Engineer: A tryptophan on a helix, beside a long loop, marks this site on DNA polymerase III subunit chi from Gammaproteobacteria incertae sedis.

The target sequence is MSRVDFYILQNSVADGRYLFACKLAEKVHSLGNRIYIHTSSAADSAALDELLWTFRAGSFLPHAVSQDESMPVLIGHDSEPTDQRQVLINLAGSVPSFFSRFERVVEIIENGDAERQDGRVRFISYREHGIEPTPHNLTL

The starting two-helix minibinder is NREELLKIKEIIKDGLKAVLKFYEENKENATEELKEMHQAMLNIFFKLAPIYEAAMAKVEEEEALQ

Folding the sequences together gives this model.
């Protein structure tokens, strides 16, 4: 059964959801995990791909937007990976149907009324699947 | 030396993107030799990652002491 973590940002930072996803992917990869990051569109995937190169000068996190499953961090928007990965980071607007394939699912909620409302919808969706998500408050 | 490391990172990024793009365009018909070459190229980038990170960490440490 998947563990679902909700990270609730307490401050407004430009691209905060994406920036936190990069920081988390780096940390989780350093612990030996393979990661899938799910986005809503090709444009969002391309933006994240670039941000993973630039978000921190000292980082070198191998990643790809593609079906190249040899990469430790994989970004996708239309399909799920076929290989086994431990961590899903959801940057899309809805809960991916394939979320249960992952040991850990990460949700990130930006500071804002609309973002909190969208987050509540996803939170309820995980509960409807029999999972009680764990919320974490943080400041970037 | 920060500027030089950032230039090197950009070169590596561009090279990795070209490698990934080529394979994505050809993977449906890839021979075993192409798959082996692709993996070998990726392994080079995987080896470069910790080298770059250690080098930049040293630069950042030196800057913090100034």
């Amino acid at each position: 059964m998947s563990r679902v973590d909700f990270y609730i940002l307490q401050n407004s930072v430009a691209d905060g959801r994406y920036l936190f996803a990069c920081k988390l992917a780096e940390k989780v990869h350093s612990l030996g995990n393979r990661i899938y990051i799910h986005t809503s569109s090709a444009a969002d995937s391309a933006a994240l791909d670039e941000l993973l190169w630039t978000f921190r000068a000292g980082s070198f996190l191998p990643h790809a937007v593609s079906q190249d499953e040899s990469m430790p961090v994989l970004i996708g928007h239309d399909s799920e990976p076929t290989d086994q990965r431990q961590v899903l980071i959801n940057l899309a607007g809805s809960v991916p149907s394939f979320f249960s394939r992952f040991e850990r699912v990460v949700e990130i909620i930006e500071n804002g009324d609309a973002e909190r409302q969208d987050g509540r919808v996803r939170f309820i969706s995980y509960r409807e699947h029999g999972i009680e998500p764990t919320p974490h408050n943080l400041t970037l | 030396n920060r500027e030089e490391l950032l230039k090197i990172k950009e070169i590596i990024k561009d090279g990795l993107k070209a490698v990934l793009k080529f394979y994505e365009e050809n993977k449906e018909n890839a021979t075993e030799e192409l798959k082996e070459m692709h993996q070998a190229m990726l392994n080079i980038f995987f080896k470069l990652a910790p080298i770059y990170e250690a080098a930049m960490a040293k630069v950042e440490e030196e800057e913090a002491l100034q």

How do they meet?

Analyst: The binder's first helix lies against the target's Trp53, and its second follows the loop around the target's Phe60 and Pro62. Every structure and change in binding here is computed, with no measurement to confirm it.

Engineer: Mutations are always in the binder, and the partners I name are the target's. What about lysine 17 to leucine, glutamate 53 to aspartate and methionine 56 to phenylalanine? The lysine pairs with Asp49 and Glu50, the glutamate hydrogen-bonds to Phe60's backbone, and the methionine touches Gly58.

Analyst: Together they are predicted to be severely damaging. The phenylalanine covers Ala57 and Gly58, but the leucine loses both salt bridges and the shorter aspartate loses the hydrogen bond, probably costing more.

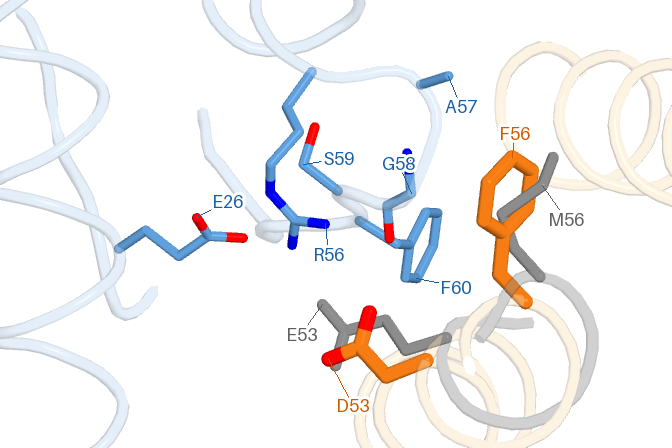
Glutamate 53 to aspartate and methionine 56 to phenylalanine near target Gly58 and Phe60, with old side chains gray, new ones orange and target residues blue. Here and below, any dashes link polar atoms that lie close in one sampled model; some don't hold up in repeat predictions, and the text doesn't count them.

Engineer: Back on the starting design, take lysine 13 to methionine, lysine 17 to leucine and leucine 20 to histidine. Both lysines pair with Glu50, and the leucine rests on Ala64 and Asp68.

Analyst: The prediction is heavily damaging, with no reliable placement of the binder. Removing two positive charges beside an acidic patch may contribute.

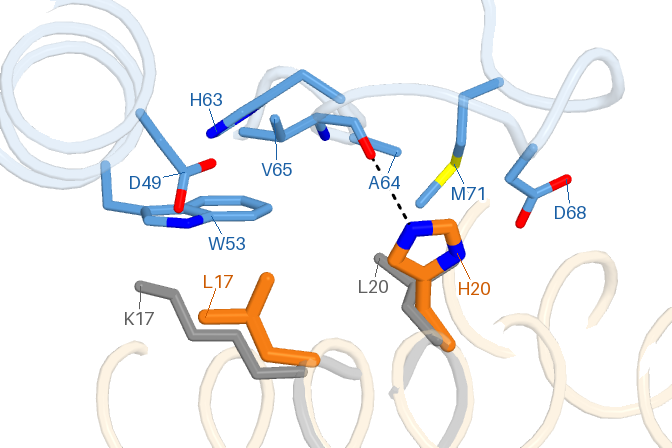
Leucine 20 to histidine and lysine 17 to leucine near target Asp49, Trp53 and Asp68.

Engineer: Suppose isoleucine 12 to tyrosine, leucine 20 to tyrosine and leucine 42 to tyrosine? These touch Phe60, Ala64 with Asp68, and Met71, respectively.

Analyst: That is predicted to be very damaging, and the binding position becomes uncertain. Three bulky rings may crowd surfaces suited to smaller side chains.

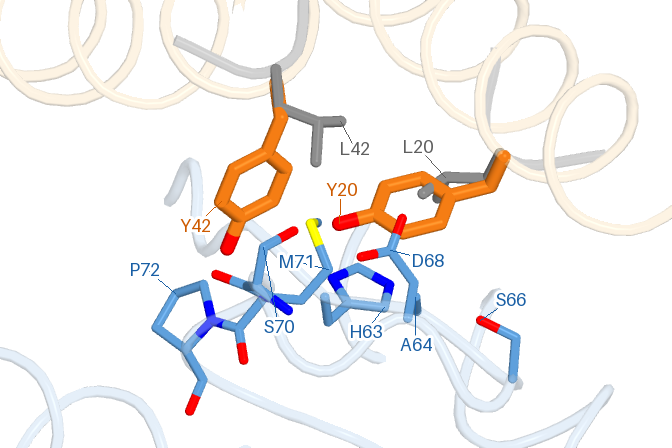
Leucine 20 to tyrosine and leucine 42 to tyrosine, overlaid on the earlier pose near target Asp68 and Met71.

Engineer: And leucine 16 to phenylalanine, tyrosine 23 to aspartate and glutamate 53 to aspartate? The leucine contacts Trp53 and Met71, the tyrosine nothing steadily, and the glutamate Phe60.

Analyst: Severely damaging, by prediction. No dependable complex emerges, so contacts cannot identify the cause.

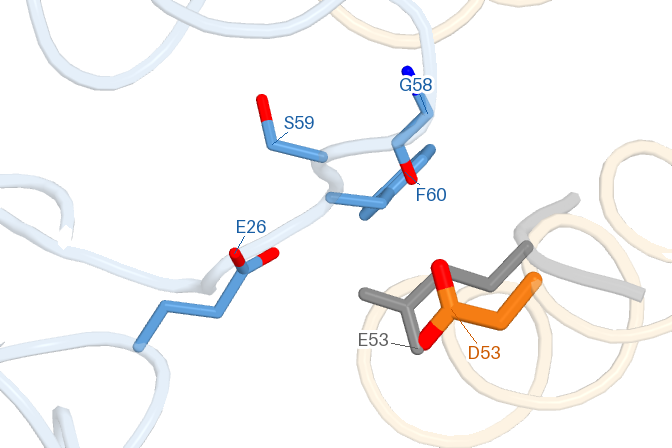
Glutamate 53 to aspartate near target Glu26 and Phe60.

Engineer: How about isoleucine 12 to leucine, glutamine 39 to lysine and alanine 49 to glycine? The isoleucine meets Phe60, the glutamine grazes Ser70, and the alanine touches Phe60 and Pro62.

Analyst: These are predicted to be advantageous, giving a new working design. The leucine keeps Phe60, the glycine only brushes it, and the lysine has no steady partner. Binder Leu16 gains Pro62 and binder Lys17 gains Trp53, though contacts with Ala64 and, from binder Tyr52, Phe60 disappear. The helices may settle more snugly, but no single mutation can be credited.

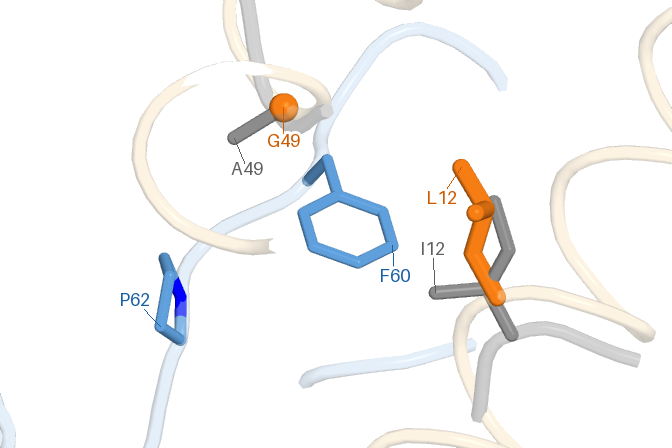
Alanine 49 to glycine and isoleucine 12 to leucine beside target Phe60 and Pro62.

Engineer: From there, consider glutamate 24 to lysine, tyrosine 52 to arginine and glutamate 53 to lysine. The first touches Gln67, the tyrosine bonds to Ala57's backbone, and the last holds Phe60 despite nearby Glu26.

Analyst: The set is predicted to be strongly damaging. The arginine gains backbone bonds and binder Lys53 pairs with Glu26, but that lysine also approaches positive Arg56 and releases Phe60. Relieving one repulsion apparently creates other problems.

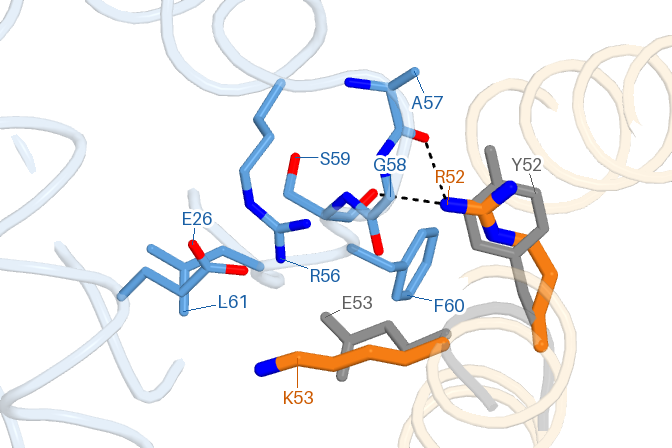
Glutamate 53 to lysine and tyrosine 52 to arginine near target Glu26, Arg56 and Phe60.

Engineer: What of lysine 9 to valine, lysine 13 to phenylalanine and tyrosine 52 to lysine? Both lysines touch Trp53, and the first bonds to the backbone of Trp53, Arg56, Ala57 and Ser59. The tyrosine meets Ala57 and Gly58.

Analyst: They are predicted to be highly damaging, leaving no trustworthy pose. Valine cannot replace an amino group that caps backbone carbonyls, a plausible contributor.

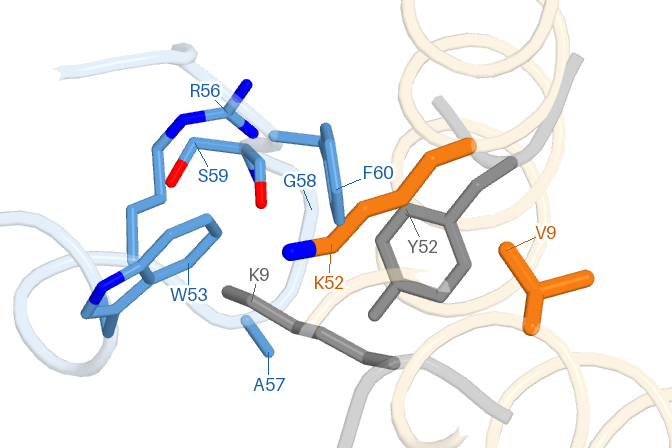
Tyrosine 52 to lysine and lysine 9 to valine, overlaid on the earlier pose near target Trp53 and Ala57.

Engineer: Then leucine 16 to isoleucine, leucine 20 to histidine and leucine 42 to lysine? All three touch Met71, the first also Trp53 and Pro62, the second Asp68.

Analyst: Predictions rate this as very damaging. The lysine pairs with Asp68, but binder His38 loses its bond there, and the isoleucine and new histidine leave Met71. A salt bridge seems a poor trade for that packing.

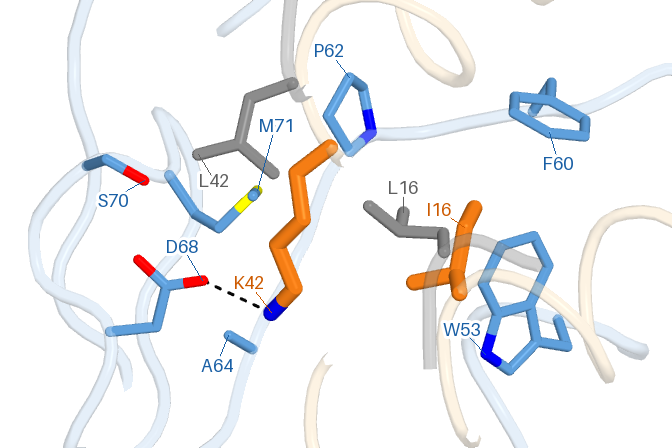
Leucine 42 to lysine and leucine 16 to isoleucine near target Trp53, Asp68 and Met71.

Engineer: What happens with alanine 18 to glycine, phenylalanine 45 to tyrosine and leucine 65 to alanine? Only the phenylalanine reaches the target, skimming Phe60.

Analyst: The combination is predicted to be advantageous and becomes the working design. Contacts stay essentially the same and do not explain the gain.

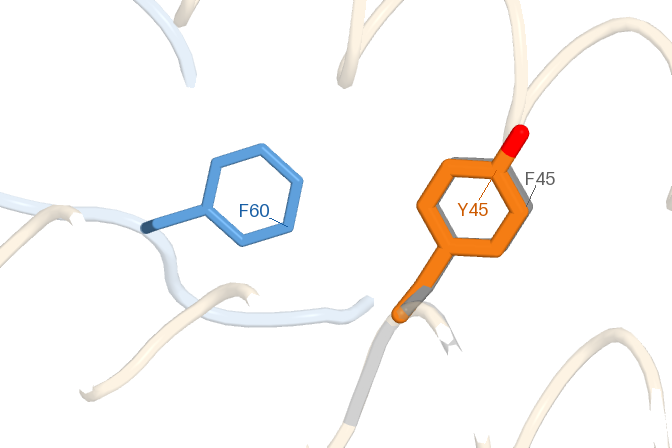
Phenylalanine 45 to tyrosine beside target Phe60.

Engineer: Now take leucine 6 to phenylalanine, leucine 16 to valine and leucine 20 to tyrosine. The first grazes Ala57, while the others share Met71 and reach Trp53 and Asp68, respectively.

Analyst: This is predicted to be badly damaging. The tyrosine bonds to target His29, but the binder shifts, the valine loses Met71, and binder Lys9 and His38 each lose a hydrogen bond. Altered side-chain sizes probably unseat the helix.

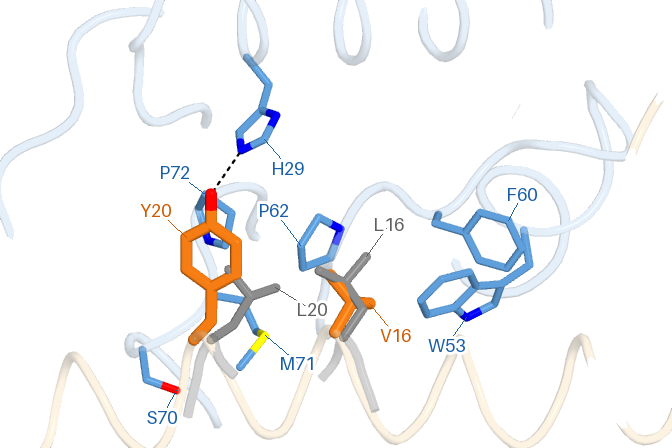
Leucine 20 to tyrosine and leucine 16 to valine near target His29 and Met71, with the old binder overlaid on the new pose.

Engineer: And arginine 2 to isoleucine, phenylalanine 46 to methionine and glutamate 53 to aspartate? The arginine brushes Ala57, the phenylalanine spans Pro62, Met71 and Pro72, and the glutamate lies against Ser59 and Phe60.

Analyst: The predicted effect is severely damaging. The methionine misses Met71, and the aspartate keeps the backbone bond but loses its packing. Both may be too small to fill their places.

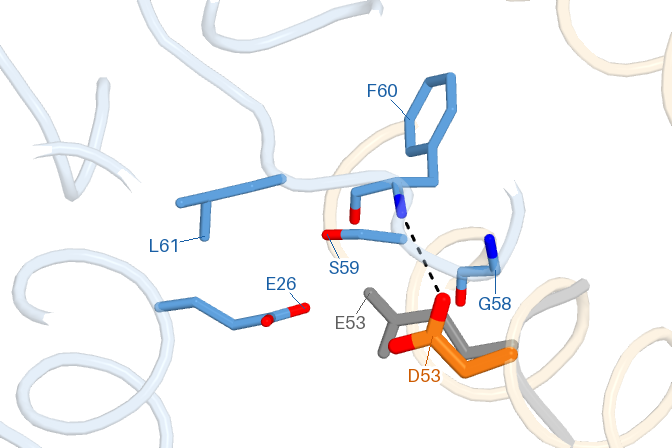
Glutamate 53 to aspartate near target Ser59 and Phe60.

Engineer: How do leucine 20 to tryptophan, lysine 27 to arginine and tyrosine 52 to arginine fare? The leucine touches Ala64, Asp68 and Met71, the lysine grazes Gln67, and the tyrosine holds Ala57 and Gly58.

Analyst: They are predicted to be deeply damaging, with the binder's placement unresolved. As with histidine and tyrosine, a ring may fit poorly at binder position 20.

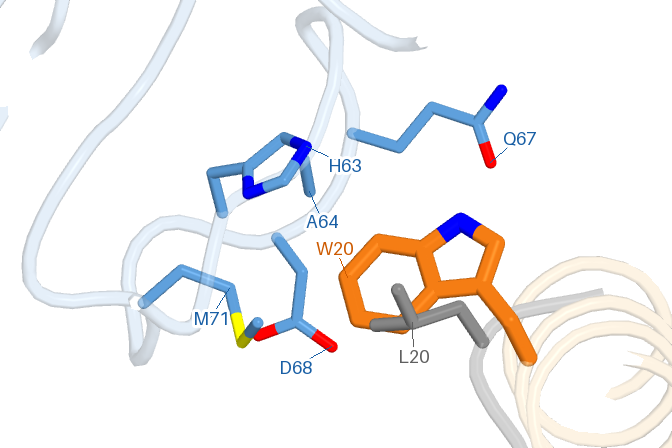
Leucine 20 to tryptophan, overlaid on the earlier pose near target Ala64, Asp68 and Met71.

Engineer: Consider lysine 9 to asparagine, tyrosine 45 to lysine and glutamate 53 to histidine. The lysine grips the backbone around Ala57, the tyrosine skims Phe60, and the glutamate bonds to it.

Analyst: Strongly damaging is the prediction, and no convincing complex forms. Asparagine, like valine, may be too short to reach those carbonyls.

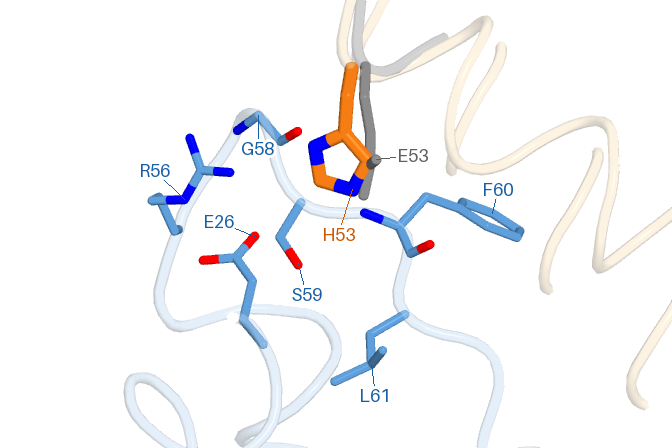
Glutamate 53 to histidine, overlaid on the earlier pose near target Glu26 and Phe60.

Engineer: What about leucine 42 to alanine, glutamate 53 to lysine and glutamate 60 to arginine? They contact Met71, Ser59 with Phe60, and, faintly, Arg56 with Gly58.

Analyst: These are predicted to be heavily damaging, without a credible pose. Lost packing and added positive charge near target Arg56 are possible reasons.

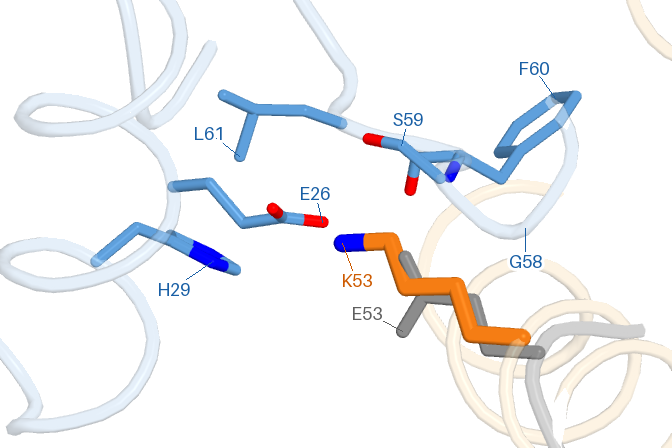
Glutamate 53 to lysine, overlaid on the earlier pose near target Glu26 and Phe60.

Engineer: Suppose leucine 12 to methionine, histidine 38 to tyrosine and tyrosine 45 to phenylalanine? The histidine bonds to Asp68, the leucine rests on Phe60, and the tyrosine brushes it.

Analyst: That is predicted to be plainly damaging. The methionine and phenylalanine touch Phe60, and the new tyrosine bonds to Ser70's backbone instead of Asp68. The binder shifts, pulling its Lys9 and Lys17 off Trp53, which likely outweighs the gains.

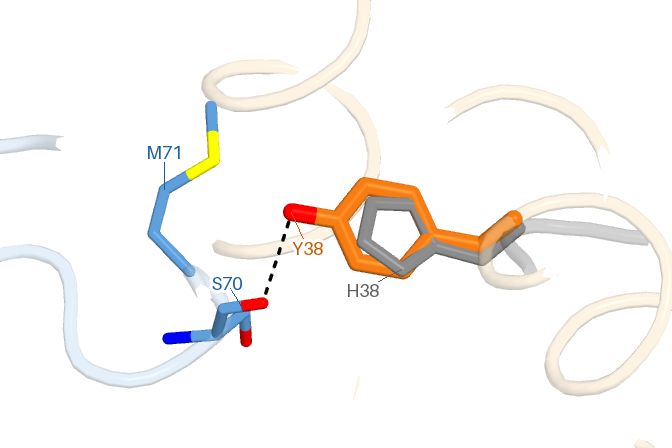
Histidine 38 to tyrosine near target Ser70 and Met71, with the old binder overlaid on the new pose.

Engineer: And proline 50 to glutamate, lysine 58 to glutamate and glutamate 61 to alanine? None has a steady target partner.

Analyst: They are predicted to be advantageous, so the working design takes all three. The new residues make no lasting contact either. Removing a proline might steady the second helix, but that is only an inference.

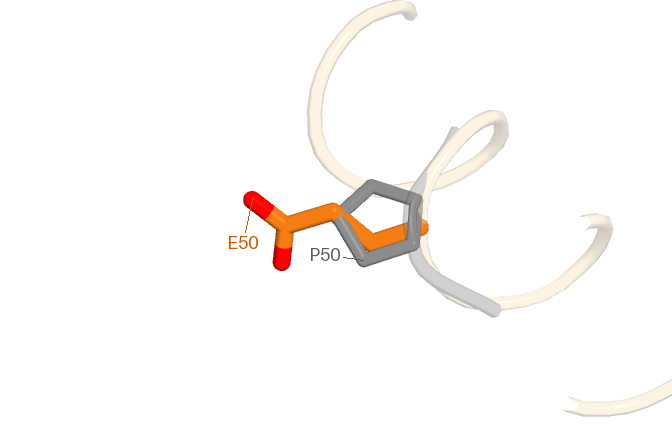
Proline 50 to glutamate, with no target residue close enough to show.

Engineer: What follows from leucine 12 to methionine, lysine 39 to tryptophan and phenylalanine 46 to lysine? The leucine meets Phe60, the lysine grazes Ser70, and the phenylalanine covers Pro62, Met71 and Pro72.

Analyst: The result is predicted to be severely damaging. The methionine keeps Phe60, but the other two find no steady partner. The binder shifts, its Leu42 leaving Met71 and its His38 leaving Asp68. A charge probably cannot replace the ring on this nonpolar patch.

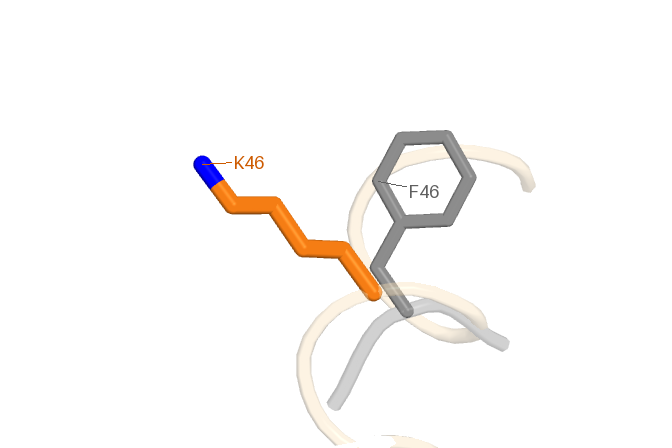
Phenylalanine 46 to lysine, with the old binder overlaid on the new pose and no target residue close enough to show.

Engineer: Which design is best overall?

Analyst: The working design, which carries all three advantageous sets, has a confidently modelled interface and is predicted to bind far better than the start.

Its sequence is NREELLKIKEILKDGLKGVLKFYEENKENATEELKEMHKAMLNIYFKLGEIYEAAMAEVEAEEAAQ

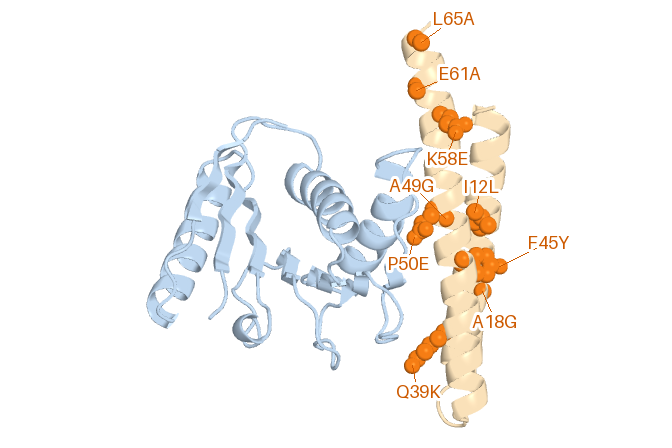
The final complex, with the target pale blue, the binder pale orange and side chains changed from the start as orange spheres.

Engineer: So what does this target want?

Analyst: The predictions favor a long, positive binder Lys9 against the backbone from target Trp53 to Ser59, with binder Lys13 and Lys17 lying on Trp53. They favor leucines at binder positions 12, 16, 20 and 42, plus aromatic Phe46, over the target's Trp53, Phe60, Pro62, Met71 and Pro72. Binder His38 supplies a hydrogen bond to target Asp68, while binder Tyr52 and Glu53 bond to the loop backbone.

They disfavor rings at binder position 20, shortening its Lys9, shortening or reversing the charge of its Glu53, and trading packing for salt bridges. Because mutations come in groups, these preferences remain inferences.